The starting design is a nanobody set against the helices of an Hpt domain-containing protein from Flavobacteriaceae. Residues are numbered sequentially along each chain, not by an antibody scheme.

Target: MVKNDCFSSEIVDLSFLNEHLSFDMEQYSQMISLFLDQSKEKMVELKENVENEDFPAIKATAHFLKSSFTIMGLKSNYLLVEMETESLNGKDIEKINDLFDRVEDNYSKSIDEYKKILAAI

Starting nanobody: QVQLVESGGGLVQAGGSLRLSCTASGRTDNIIAIAWFRQAPGKERDRVSAILLPFDFTWYHDSVKGRFTISRDNAKNTVYLQMNSLKPEDTAVYYCAAIDGPDLDPYGPYRYWGQGTQVTVSS

Modelled complex:
Amino acid sequence: MVKNDCFSSEIVDLSFLNEHLSFDMEQYSQMISLFLDQSKEKMVELKENVENEDFPAIKATAHFLKSSFTIMGLKSNYLLVEMETESLNGKDIEKINDLFDRVEDNYSKSIDEYKKILAAI
Amino acid sequence: QVQLVESGGGLVQAGGSLRLSCTASGRTDNIIAIAWFRQAPGKERDRVSAILLPFDFTWYHDSVKGRFTISRDNAKNTVYLQMNSLKPEDTAVYYCAAIDGPDLDPYGPYRYWGQGTQVTVSS
């Protein structure tokens, strides 16, 4: 069926989870679709939280997205770790805005990669 | 470090129900999946169900689909396996296991395991 190498790119890497979780192609399709639906809503939420300088909400939403990016193989999850940490400690809104812009850029590119994966299965 | 403790096992007649609990403690904020495995005497350990966090994607082995339901209570750091319409074939030691992110281990994704809880289904 679909080979492991179609699950890996410079931005998205599902090969590790594919080898160890052994979902079939329909399960992967459902998982990717659920991720894209929920992450779209959470990215909008995170943007609003940053605009409002709502640090507790930034922490909670960044944590959700960090976990989602990790299971889905997005390599930019470290930016969300930094956002979560900054929202608790330094609360430097300029730094948080920079981190968010970088997360948003990577997320937008990853949508294209996930759509390619969905088309191949 | 994460510790997992299972509970809820026991003896039940065929057709009955049990609910297993897996309570996590320690540094649980990086857990990205919890799965239930089972192992009958002389058999390999098989994955029965899993839940991927935080978006709660659930998976079931075909042998339990429609009978077992995995769910979680985030406030209690607890994952449940509701087991209905139990059959003698479901008799096994049941284990919960967790995948810890973001530093996935290339030698195996399930880094933490509970000690297991016995489920016995009599005919």

The binder's CDR2 lays Leu52, Pro54, Phe55, Phe57 and Trp59 over a largely nonpolar surface that includes target Phe23, Met31, Leu34, Phe64 and Ile71. CDR1 reaches target His63 and Ile71, CDR3 covers target Phe16 and His20, and framework Arg47 meets target Leu21.

All structures and binding effects here come from computation, not experiment. Each mutant is built on and compared with the reference, the best design so far.

## Mutant 1: F57R+P102L

Predicted binding under F57R+P102L is severely impaired. Binder Phe57 lies against target Gln27, Gln30, Met31 and Leu34, while binder Pro102 only grazes the target. The mutant cannot be placed reliably, so contacts offer no explanation.

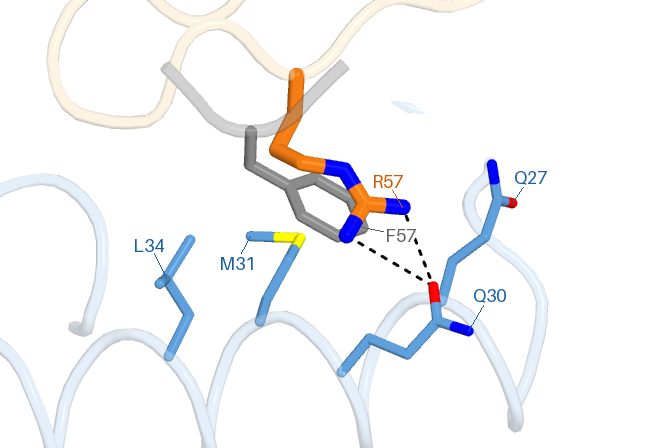
F57R beside target Gln27, Gln30, Met31 and Leu34, with the old side chain gray, the new one orange and target residues blue. These views use one predicted model apiece and draw its polar contacts as dashes; only those that persist from model to model count as bonds in the text.

## Mutant 2: F57Y+G108L

Computed affinity following F57Y+G108L increases, and this mutant becomes the reference. Binder Tyr57 keeps the old ring's contacts and adds a hydrogen bond to the backbone of target Gln27, while binder Leu108 finds no lasting partner. A ring with a polar tip plausibly suits this border between greasy and polar residues.

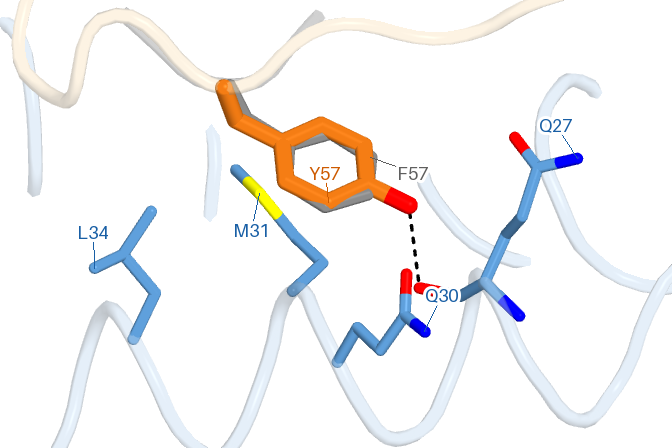
F57Y with target Gln27, Gln30, Met31 and Leu34.

## Mutant 3: L52S+Y110M

Swapped into the reference, L52S+Y110M sharply weakens modelled binding. Binder Leu52 spans target Met31 and Ile71, whereas serine scarcely reaches Ile71, probably leaving nonpolar surface uncovered. Binder Met110 also loses the tyrosine's faint contact with target His20.

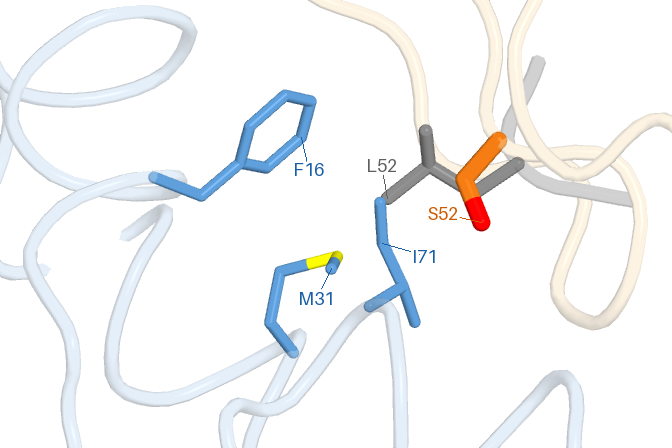
L52S with target Phe16, Met31 and Ile71.

## Mutant 4: P54V+G101D

Binding under P54V+G101D is predicted to be impaired. Binder Val54 retains proline's contacts with target Ser67, Ser68 and Ile71 but loses Phe64, and binder Asp101 holds nothing steadily. Binder Trp59 also parts from target Gln27, suggesting a shift in CDR2.

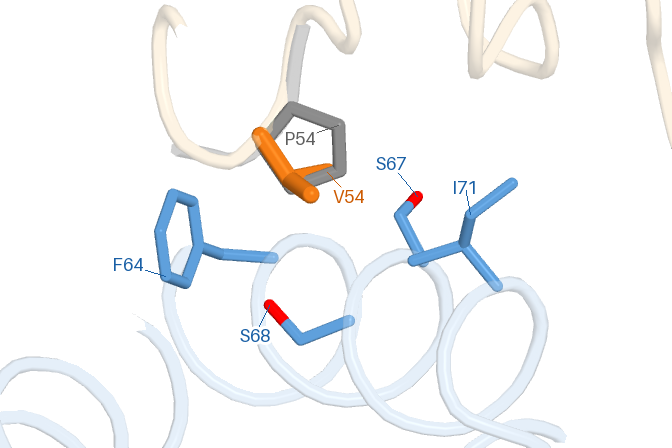
P54V with target Phe64, Ser67, Ser68 and Ile71.

## Mutant 5: I99V+G101N

Predicted affinity following I99V+G101N rises, giving a new reference. Binder Val99 rests on target Phe16, as isoleucine does. Where glycine only brushes target Thr70, binder Asn101 hydrogen-bonds to Ser67 and Thr70 and leans on Lys66. Its amide seems well matched to these hydroxyls, though the two mutations cannot be separated.

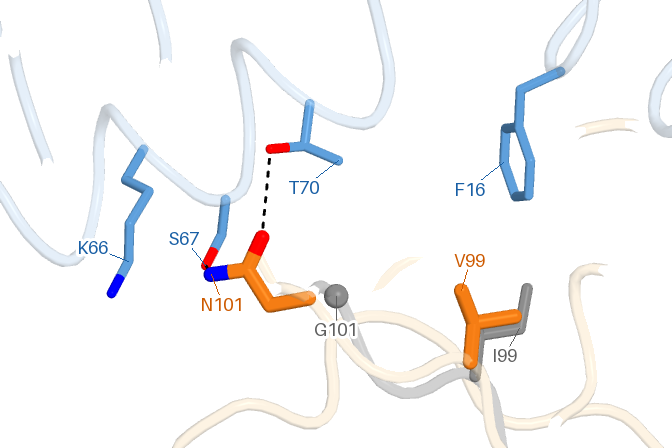
G101N and I99V with target Phe16, Lys66, Ser67 and Thr70.

## Mutant 6: P54K+L104F

In the reference, P54K+L104F greatly reduces computed binding. Binder Lys54 keeps target Phe64 and Ser67 but gives up Ser68 and Ile71, while binder Phe104 preserves leucine's contacts with target Phe16 and Thr70. A long, charged chain probably fits poorly where compact proline sits.

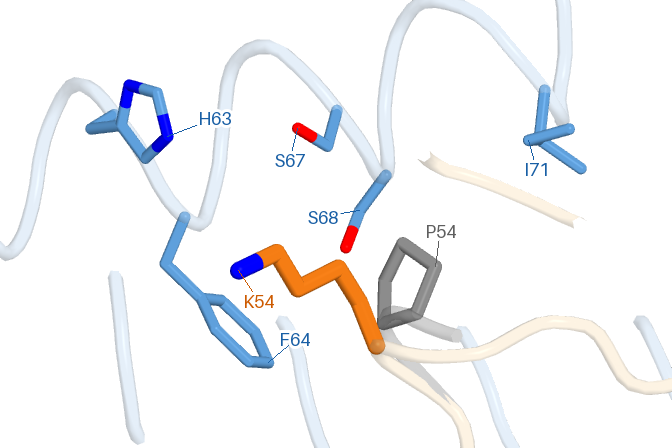
P54K with target His63, Phe64, Ser67, Ser68 and Ile71.

## Mutant 7: I32F+P54N+Y57L

Modelled binding under I32F+P54N+Y57L is much poorer. Binder Phe32 loses target Ser67, and binder Leu57 trades target Leu34 for Gln30. Binder Asn54 hydrogen-bonds to target Ser68 but leaves Ser67 and Ile71. The new bond apparently cannot repay the disturbed packing.

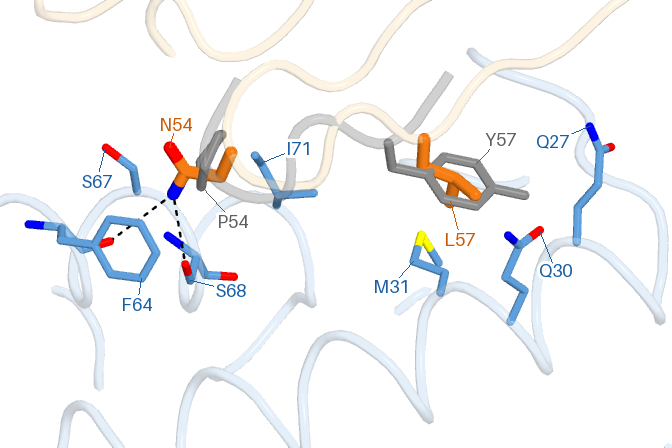
P54N and Y57L with target Gln30, Met31, Phe64, Ser68 and Ile71.

## Mutant 8: I32S+F55M+L104Q

Affinity following I32S+F55M+L104Q is predicted to fall steeply. Binder Met55 keeps all of phenylalanine's partners and adds a backbone hydrogen bond to target Gln38. However, binder Ser32 loses target Ser67 and Thr70, and binder Gln104 leaves target Phe16 and Thr70. These losses may explain the decline, though methionine could also fill its site less well.

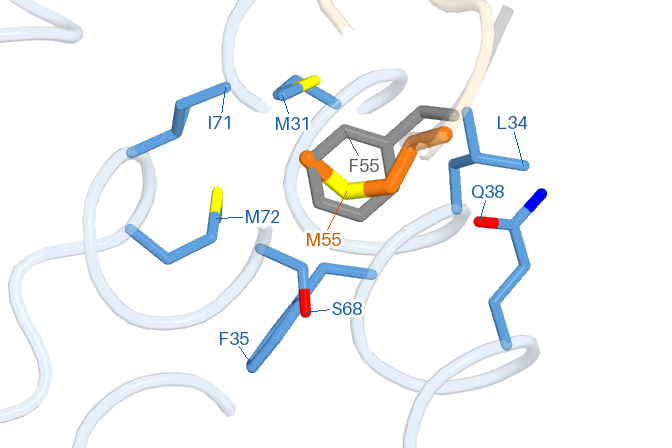
F55M with target Met31, Phe35, Gln38, Ile71 and Met72.

## Mutant 9: I32Q+P54S+D103E

Introducing I32Q+P54S+D103E strongly impairs predicted binding. Binder Gln32 and Glu103 gain hydrogen bonds to target Ser67 and Asn77, respectively, but binder Ser54 retains only Ser67 of proline's partners. Bonds elsewhere, to target His63 and Thr70, disappear too. The added polar contacts seem a poor exchange.

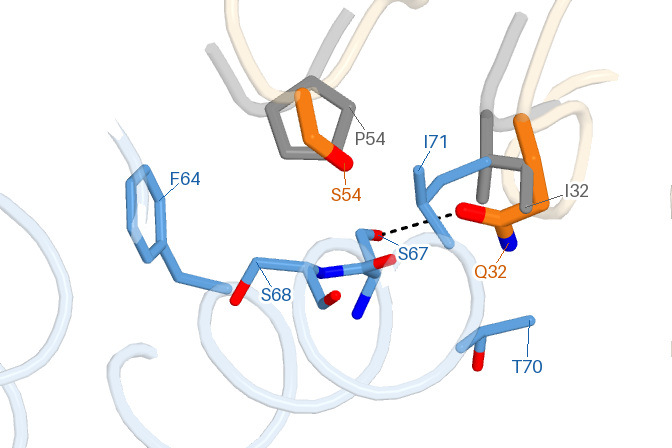
P54S and I32Q with target Phe64, Ser67, Ser68, Thr70 and Ile71.

## Mutant 10: A33L+P102E+Y107N

Computed binding under A33L+P102E+Y107N is improved, and the mutant is carried forward as the reference. Two previously idle binder positions engage: Leu33 nestles against target Phe16, His20 and Leu21, and Glu102 forms a salt bridge with target Lys66. Binder Asn107 makes no lasting contact. Added nonpolar cover and charge pairing may both contribute.

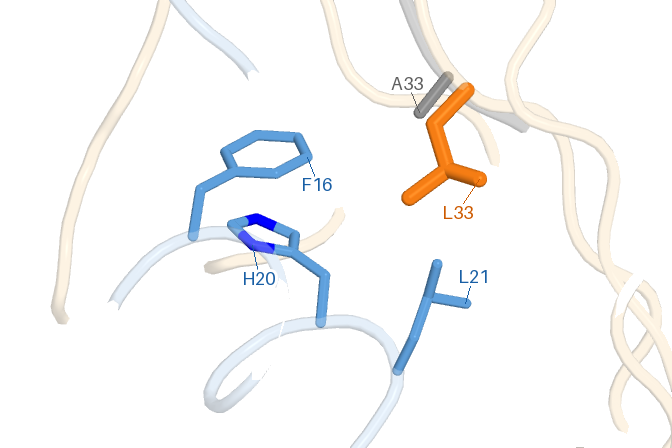
A33L with target Phe16, His20 and Leu21.

## Mutant 11: L52F+P54D

Modelled affinity following L52F+P54D drops sharply. Binder Phe52 adds target Phe16 and His20 to leucine's contacts, but binder Leu33 loses target Leu21, perhaps through crowding. Binder Asp54 only skims proline's site, where a carboxylate would likely be costly to bury.

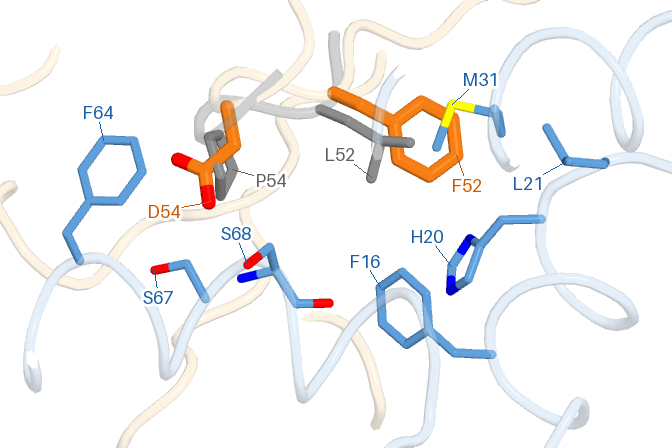
L52F and P54D with target Phe16, His20, Leu21, Met31, Phe64 and Ser67.

## Mutant 12: I32L+Y57H

Placed in the reference, I32L+Y57H weakens predicted binding. Binder Leu32 keeps isoleucine's partners and adds target Thr70. Binder His57 holds only target Met31, giving up Phe23, Leu34 and the hydrogen bond tyrosine now makes to Gln30. The smaller ring is the likelier cause.

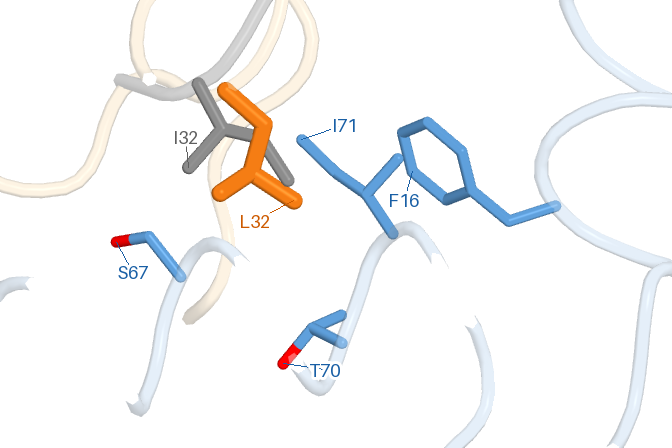
I32L with target Phe16, Ser67, Thr70 and Ile71.

## Mutant 13: P54V+Y57R

Binding under P54V+Y57R is predicted to be far weaker. Binder Val54 retains proline's contacts and adds target Ser68. Binder Arg57 still hydrogen-bonds to target Gln30 but loses Phe23, suggesting that the bond cannot stand in for an aromatic face.

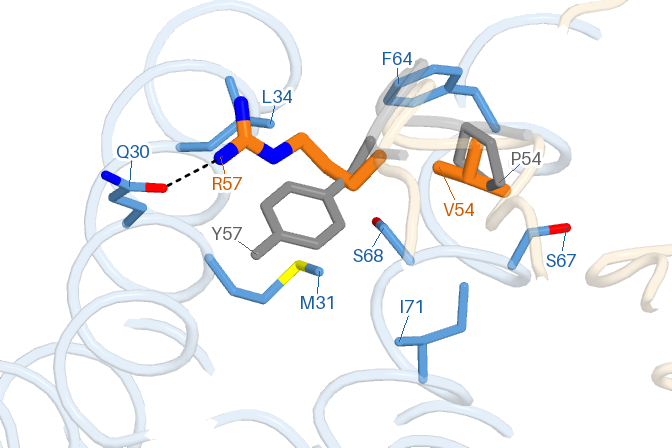
P54V and Y57R with target Gln30, Met31, Leu34, Phe64, Ser67 and Ile71.

## Mutant 14: D56E+Y57F+P109D

Computed affinity following D56E+Y57F+P109D decreases greatly. Binder position 56 remains unengaged, and binder Phe57 packs broadly but lacks the bond to target Gln30. Binder Asp109 surrenders proline's packing and backbone hydrogen bond to target His20. The salt bridge to target Lys66 also goes, so CDR3 may be displaced.

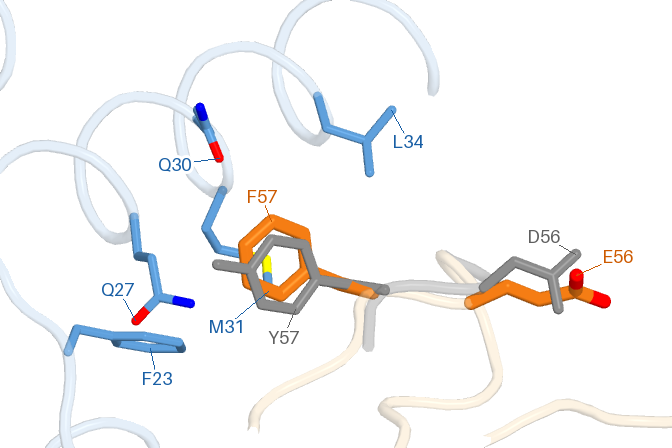
Y57F and D56E with target Phe23, Gln27, Gln30, Met31 and Leu34.

## Mutant 15: P54V+V99I

Swapping in P54V+V99I impairs modelled binding. Binder Val54 exchanges target Ile71 for Ser68 and a backbone bond to Gln38. Binder Ile99 keeps target Phe16 and His20, but binder Leu33 and Pro109 lose interactions with His20. Extra bulk at 99 or lost rigidity at 54 could be responsible.

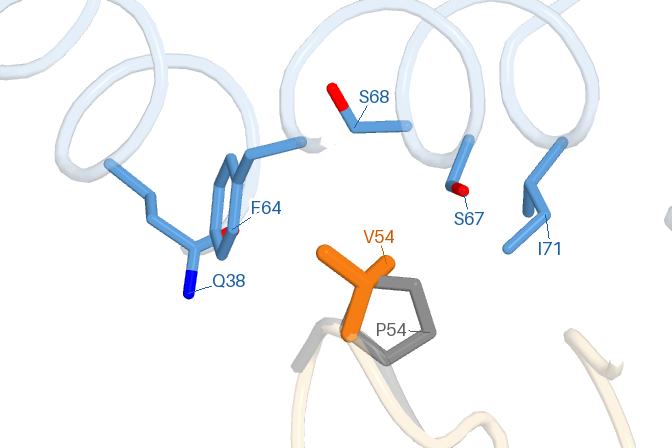
P54V with target Gln38, Phe64, Ser67, Ser68 and Ile71.

## Mutant 16: F55N+Y110F

Predicted binding under F55N+Y110F is heavily impaired. Binder Phe55 occupies a pocket lined by target Met31, Phe35, Gln38, Ser68, Ile71 and Met72, whereas asparagine touches only Leu34. Binder Phe110 lacks tyrosine's hydrogen bond to the backbone of target His20. The vacated pocket is probably the greater cost.

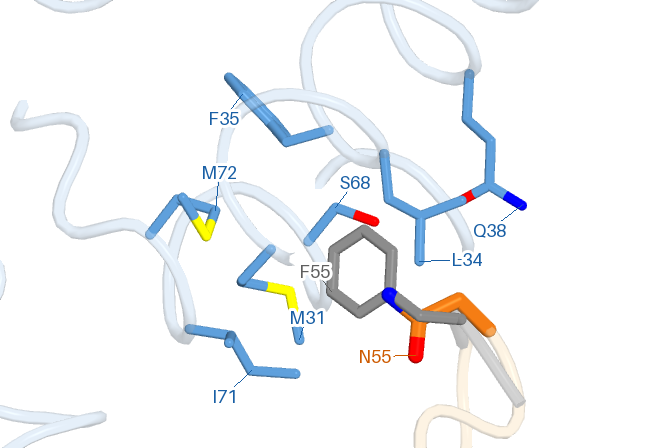
F55N with target Met31, Leu34, Phe35, Gln38, Ile71 and Met72.

## Mutant 17: Y57E+N101H+P109E

Affinity following Y57E+N101H+P109E is computed to be much lower. Binder Glu57 loses target Phe23 and Gln30, binder His101 moves from target Thr70 to Lys66, and binder Glu109 leaves target His20. Carboxylates appear to be poor substitutes for these two packed rings.

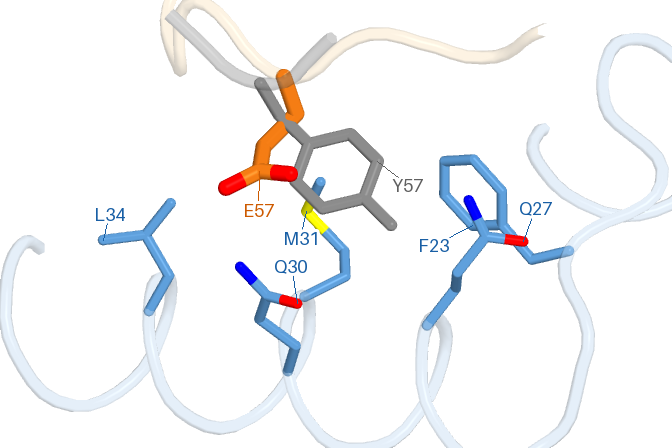
Y57E with target Phe23, Gln27, Gln30, Met31 and Leu34.

## Mutant 18: V99L+Y110I

Added to the reference, V99L+Y110I reduces predicted binding. Binder Leu99 keeps valine's partners, but binder Ile110 hardly reaches target His20 and loses the bond to its backbone. Binder Pro109's hydrogen bond and Glu102's salt bridge also vanish, suggesting that CDR3's contacts depend on one another.

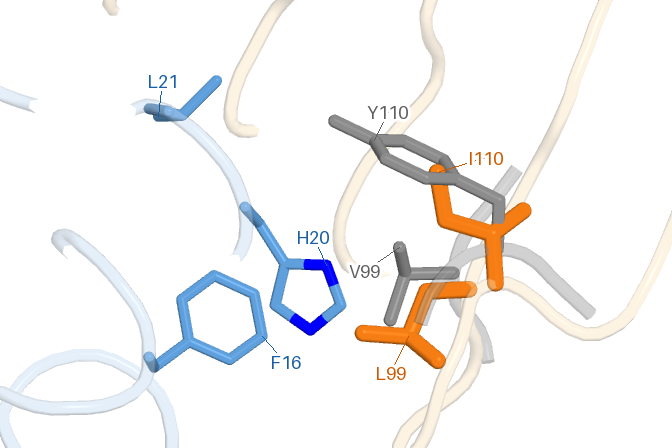
V99L and Y110I with target Phe16, His20 and Leu21.

## What the target asks of a binder

The best design is mutant 10, which carries A33L+F57Y+I99V+G101N+P102E+Y107N+G108L. Its interface is modelled with confidence, and its predicted binding is far better than that of the start.

Final nanobody: QVQLVESGGGLVQAGGSLRLSCTASGRTDNIILIAWFRQAPGKERDRVSAILLPFDYTWYHDSVKGRFTISRDNAKNTVYLQMNSLKPEDTAVYYCAAVDNEDLDPNLPYRYWGQGTQVTVSS

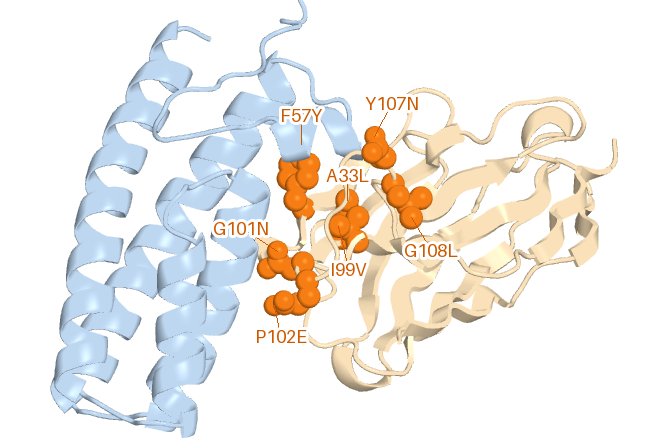
The final complex, with the target pale blue, the binder pale orange and side chains that differ from the start as orange spheres.

No mutation is tested alone, so individual preferences remain inferences. The predictions favor a closely fitted, nonpolar CDR2: leucine at 52 over target Met31 and Ile71, proline at 54 against target Phe64, and phenylalanine at 55 in the pocket by target Phe35 and Met72. Position 57 favors tyrosine, which covers target Phe23, Met31 and Leu34 while bonding to Gln30.

Around target Phe16, they favor aliphatic binder side chains: Ile32, Leu33 and the small Val99. Binder Pro109 and Tyr110 both pack and hydrogen-bond at target His20, while binder Arg47 and Trp59 hold the neighboring backbone. Polar additions are favored where they have a matching partner, as with binder Asn101 at target Thr70 and binder Glu102 at target Lys66.

The predictions argue against replacing binder Pro54 or Tyr110, putting small polar residues at 52 or 55, and introducing charge at 54, 57 or 109. They do not favor extra hydrogen bonds bought at the expense of nonpolar packing.